Minibinder design against the Erythrobacteraceae tetracyclin repressor-like C-terminal domain-containing protein

Target sequence: MSEKDIDQMRSRFAREAMALMERTGEEVTRTRLAAEFKIARARIEAVFPEESDLLEAITAEWFAPKIAVMDEVMASGLPPRRKMYEFFARRFVLLRQNFEEDPATFRLYVEMGERYFEYAQSYIDLGDHYLCELIAEAQADGHLTGMDVDFARSVINQMVLCYIQPYLIAMIGERLSEDKLAHIVDAIFDGLDAKDGGAGGSSQLQGV

Starting binder: MFRYLVKKMFKNKEGLEPKAKFLRYKAKKEGLSEKKQERIDELADRIEDASLDELQDIADEVIEVFS

A model of the two together, with the target as the first chain:
């Protein structure tokens, strides 16, 4: 069986498993997937040698639309401030929609991500890398110029955490909005490059 | 999950420079050997000028380096 054939079956079986999870509200095993869709056990085992391979594939399919949105924003010619807003807002809108349409299934995917964090790590790493690229673009445009990029990334992630962490969207999503996120991005561009939150004033007083 | 992400990243030619930089970043973050990091650097250098067919070959080689 070719590598392309395996990849195609992985995606198909992962989507079928997601559909089964959505109908049942339960995590899916290889055995249940095979029984539900009348798939030969040997074919399932060739594609998913272990249960963790199926869980990884499901996780990958759940993140795929969020990755696609990030890729579209990164490929855009938007100005840096608008580009950072869209980078967060478009994923927030997707996640909020996922939760509103099916809260139970959304929570199940969140639980899977928390239990199997290693499978989500590549998605997190991609988002962190893209944010560093956006920060570098902002610096080239004259914003955040006094900040180390990795430090700025860490602070920005904490400022927008409620808009990117699925658990928090499920918990307090009714308190979140695109307008509030836009205000956070404006604060980032207008004020994050502030020196020390006021602490530098005490250092200057010492210099007497 | 990394192999699935890499396969999806290179199904089109959009945003290839950020994607190439991501591979270098990921290789360092995972603590790959210097030899593997150099291999990733070589593969990443070829991405921006690659055809879609070449991108699929590059993706497969990247996945192999990380395996």

All structures and binding outcomes here are computed predictions, not measurements.

1. F22→A/K29→R. Binder F22, in helix 2, lies against target D125, L126 and H129, with a backbone hydrogen bond to H129, and binder K29 forms a salt bridge with D125. Predicted binding is weaker than for the starting design, which stays the best so far. The variant cannot be placed reliably on the target. Arginine keeps the charge, so losing the large aromatic ring is the likelier cause.

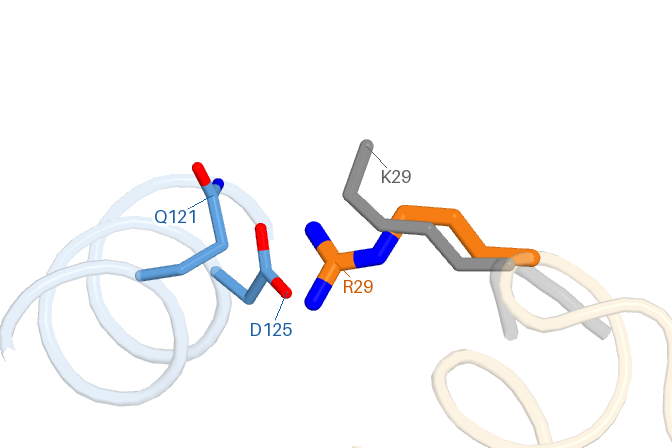
K29→R laid onto the starting pose near target Q121 and D125, with the old side chain gray, the new one orange and target residues blue. In every panel, a dashed line is a polar contact in that particular model; the discussion ignores those that don't recur across predictions.

2. R3→E/F22→K. Binder R3, in helix 1, sits near the like-charged target R10, while F22 covers target L126 and its neighbours. The modelled interaction gets weaker, and both mutations are dropped. No dependable pose emerges. Lysine may suit the leucine surface poorly, though the charge reversal could also contribute.

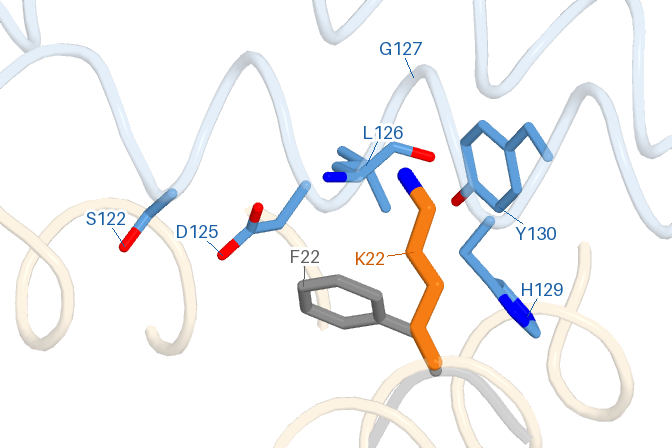
F22→K laid onto the starting pose beside target D125, L126 and H129.

3. F2→M/F22→M. Binder F2, in the N-terminal loop, only grazes target S122, whereas F22 is well packed. This variant is expected to be a weaker binder and is set aside. Its placement is uncertain. Methionine is hydrophobic but flexible, and may be a poor substitute for a flat ring at position 22.

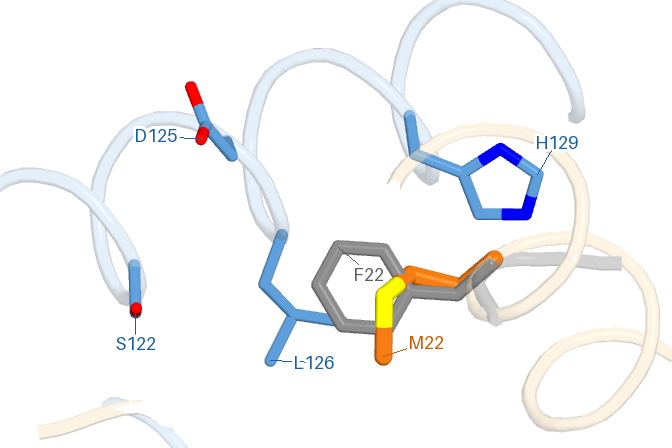
F22→M laid onto the starting pose near target D125, L126 and H129.

4. F2→Y/F22→L. The same two binder phenylalanines change, one skimming target S122 and the other resting on D125, L126 and H129. The variant is inferior by the score, so the starting design stands. Again the pose is unresolved. Hydrophobicity alone may be insufficient at position 22, although the tyrosine's effect cannot be separated out.

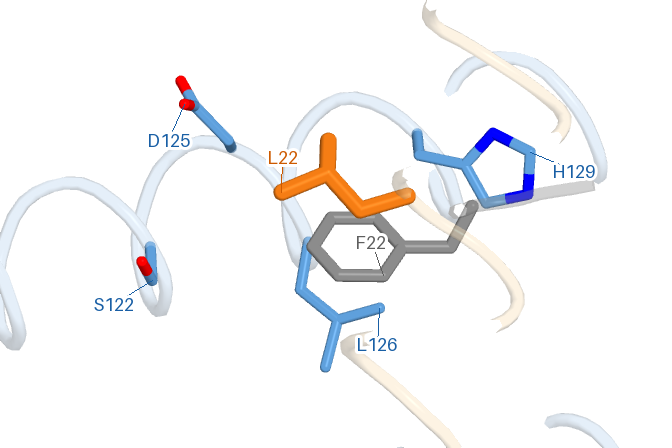
F22→L with target S122, D125, L126 and H129.

5. P18→R. Binder P18, in helix 2, makes a backbone hydrogen bond to target H129. Predicted binding is stronger, and this becomes the best design so far. R18 packs against target M74 and Y130, probably because its long side chain reaches surface that proline cannot. The gain comes despite binder M1 leaving target Y123 and binder K21 losing its salt bridge to target E133.

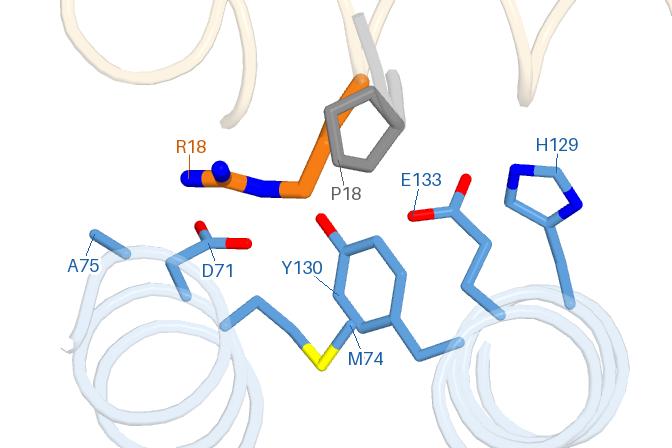
P18→R among target D71, M74, H129 and Y130.

6. K8→L/K21→D. Both binder lysines make only glancing contact, K8 with target A64 and K21 with target H129 and E133. The modelled interaction gets stronger, and both mutations are kept. L8 settles on target A64 and I67, a nonpolar patch that plausibly prefers leucine, while D21 just brushes H129. Binder R18 gains a hydrogen bond to the target M74 backbone, and R3 loses a salt bridge to target D7. Neither mutation can be credited alone.

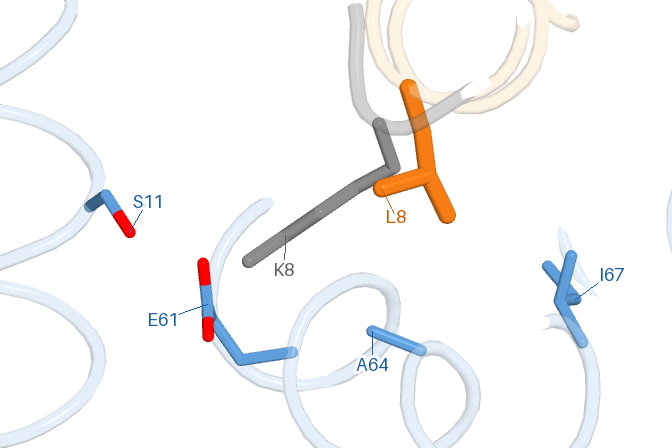
K8→L near target E61, A64 and I67.

7. L8→M/F22→T. Binder L8 rests on target A64 and I67, and F22 on D125, L126 and H129. The variant is expected to be a much weaker binder than the best design so far and is discarded. It has no trustworthy pose. Leucine to methionine is conservative, so suspicion falls mainly on the small, polar threonine replacing the ring.

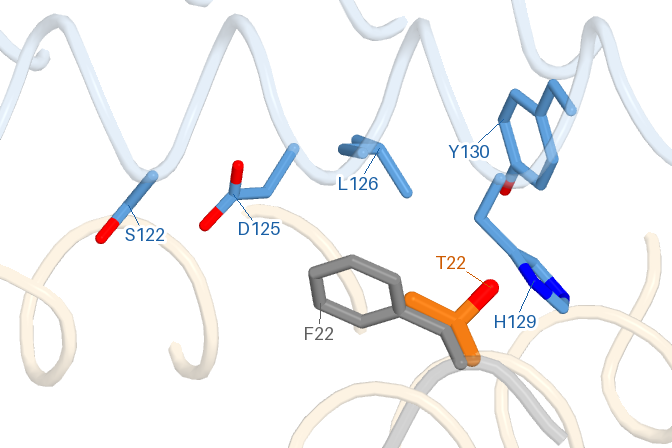
F22→T beside target D125, L126 and H129.

8. D21→N. Binder D21 has only slight contact with target H129. Predicted binding is essentially unchanged, and aspartate stays. N21 lightly touches target H129 and E133, suggesting that a negative charge matters little at this peripheral position.

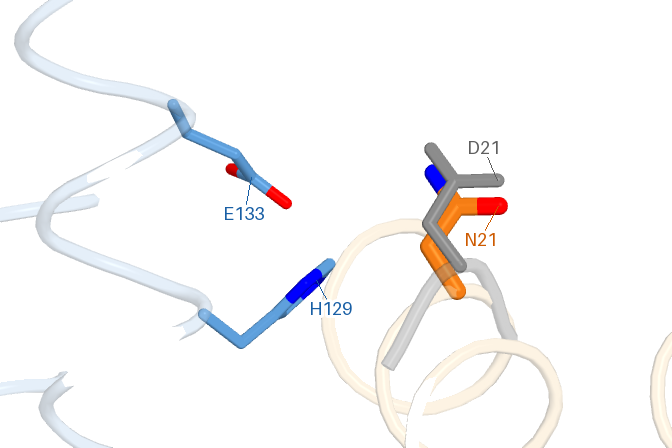
D21→N with target H129 and E133.

9. K7→L. Binder K7, in helix 1, forms a salt bridge with target D7. The variant is about level by the score and is not carried forward. L7 packs against the same aspartate, so either the salt bridge contributes little or the packing makes up for it.

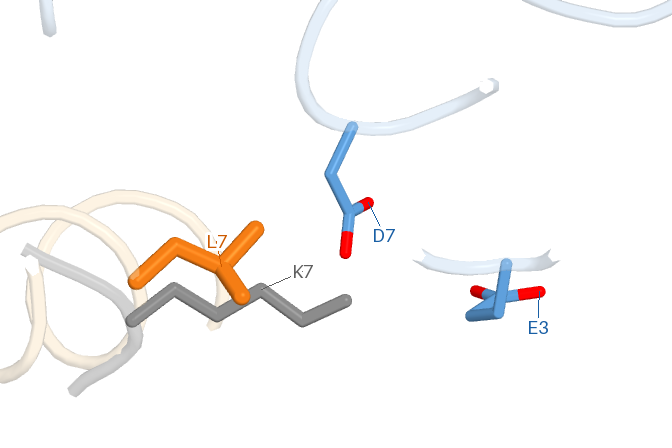
K7→L near target E3 and D7.

10. F2→N. Binder F2 still does little more than graze target S122. The modelled interaction gets much stronger, making this the best design so far. N2 hydrogen-bonds to the backbones of target E56 and Y119, packs on E56, and uses its own backbone to bond with S122. Its small amide apparently satisfies polar groups that a phenyl ring cannot. Nearby, binder R3 gains packing and a backbone hydrogen bond with target E56, and L5 reaches target Y123. Binder Y4 leaves target A60, and L8 leaves A64 and I67.

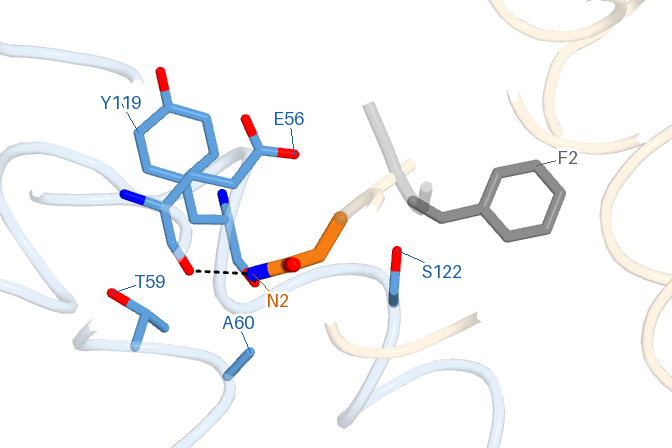
F2→N among target E56, T59, Y119 and S122.

11. V6→I/L16→A. Neither binder residue, V6 in helix 1 or L16 in helix 2, holds a steady contact with the target. The variant is superior by the score, and both mutations carry forward. I6 only skims target S122 and A16 makes no lasting contact, so their own contacts do not explain the gain. Helix 1 may sit slightly differently: binder Y4 now hydrogen-bonds to target D53, and L5 packs on target A60 and F63. Among the losses is binder N2's bond to S122.

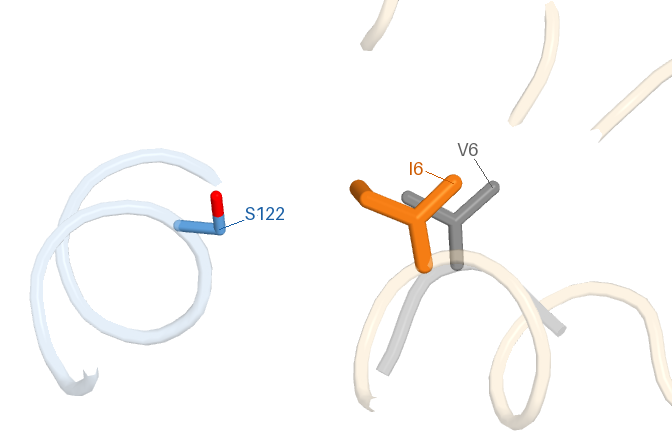
V6→I beside target S122.

12. L5→R. Binder L5 nestles among target A60, F63, I67 and Y123. Predicted binding is far weaker, so leucine is retained. The model finds no convincing placement, most likely because this hydrophobic pocket cannot accommodate a long, charged side chain.

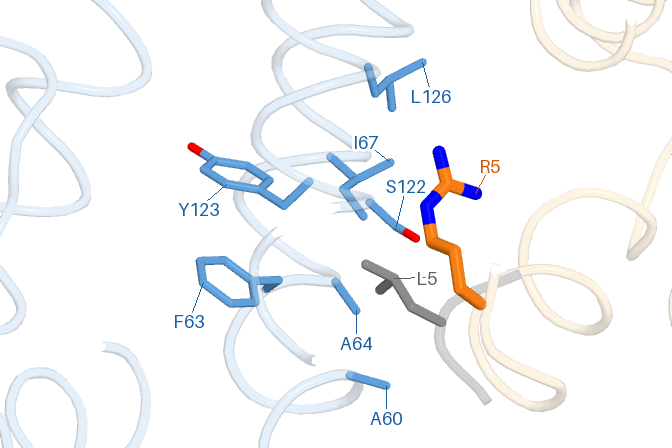
L5→R with target A60, F63, I67 and Y123.

13. E30→K. Binder E30, in helix 2, lies close to target D125, and both are negatively charged. This variant is expected to be a stronger binder and becomes the best design so far. K30 makes no persistent target contact, so the benefit probably comes from relieving repulsion. Binder R18 also gains packing against target D71.

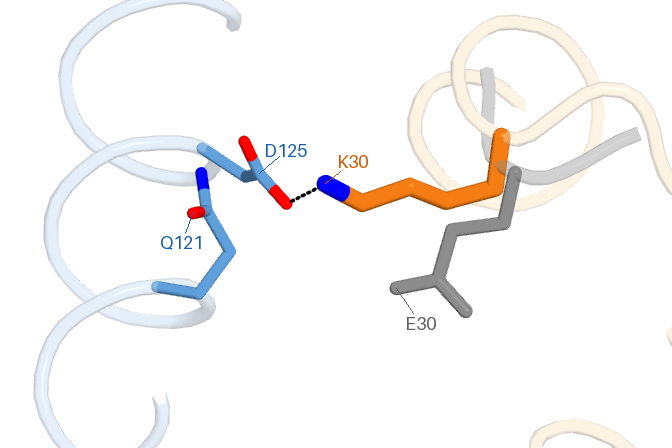
E30→K near target Q121 and D125.

14. N2→F. Binder N2 now packs on target E56 and Y119 and hydrogen-bonds to both backbones and to T59. The modelled interaction gets much weaker, and asparagine stays. The pose shifts, leaving F2 in faint contact with target E56 and S122. Binder M1 moves onto target E56, F63 and Y119, while R3 loses its salt bridge to D53 and its packing and backbone bond with E56. Together with variant 10, this suggests that N2 anchors the N-terminus.

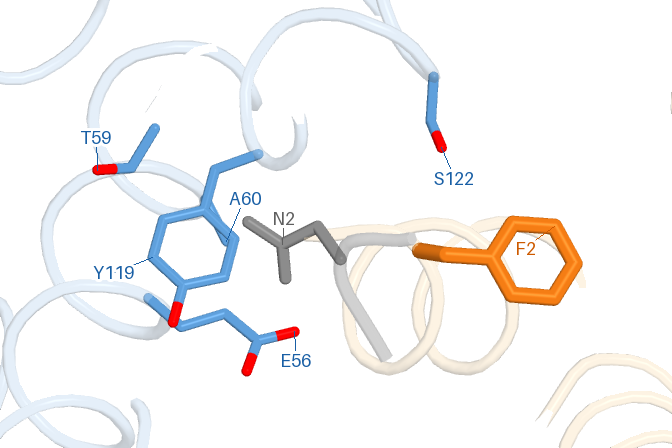
N2→F among target E56, T59, Y119 and S122.

15. R3→I/F22→A. Binder R3 forms salt bridges with target D53 and E56, and also packs and makes a backbone hydrogen bond with E56. F22 still spans target D125, L126 and H129. The variant is far inferior by the score and is not kept. I3 hardly reaches E56, A22 packs only on H129, and binder N2 loses its bond to target T59. Both the lost charge pairing and the lost ring could be responsible.

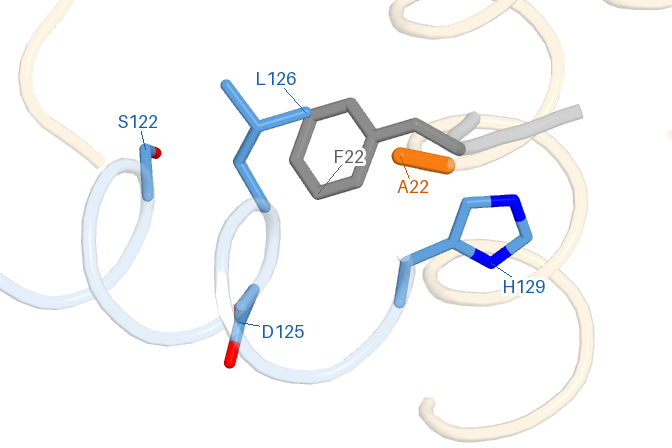
F22→A with target D125, L126 and H129.

The best design overall is variant 13, carrying F2→N/V6→I/K8→L/L16→A/P18→R/K21→D/E30→K. Its predicted binding is far stronger than that of the starting design, and its interface is modelled with confidence.

Final binder: MNRYLIKLMFKNKEGAERKADFLRYKAKKKGLSEKKQERIDELADRIEDASLDELQDIADEVIEVFS

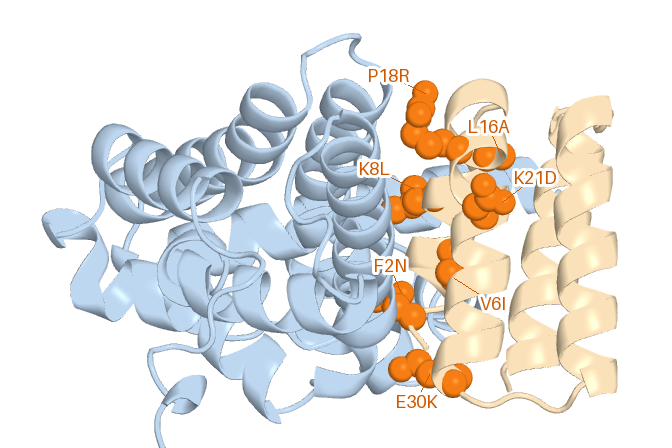
The final complex, with the target pale blue, the binder pale orange and the mutated side chains as orange spheres.

At the binder's N-terminus, the predictions favor asparagine over phenylalanine at position 2, where it can hydrogen-bond to target E56, T59 and Y119. Position 5 needs a hydrophobic side chain such as leucine for the pocket of target A60, F63, I67 and Y123, and arginine should be avoided there. Binder R3 and Y4 complement the acidic target D53 and E56, though neither was changed alone.

In helix 2, the predictions favor a long arginine at position 18, reaching target D71, M74, A75 and Y130, and phenylalanine at position 22, over target D125, L126 and H129. Every variant replacing F22 has weaker predicted binding, but each carries a second mutation and none tests another aromatic. Near target D125, lysine is preferred to glutamate at position 30, and binder K26 supplies a salt bridge, so acidic side chains are best avoided here. Binder positions 7 and 21 appear tolerant of the substitutions tried.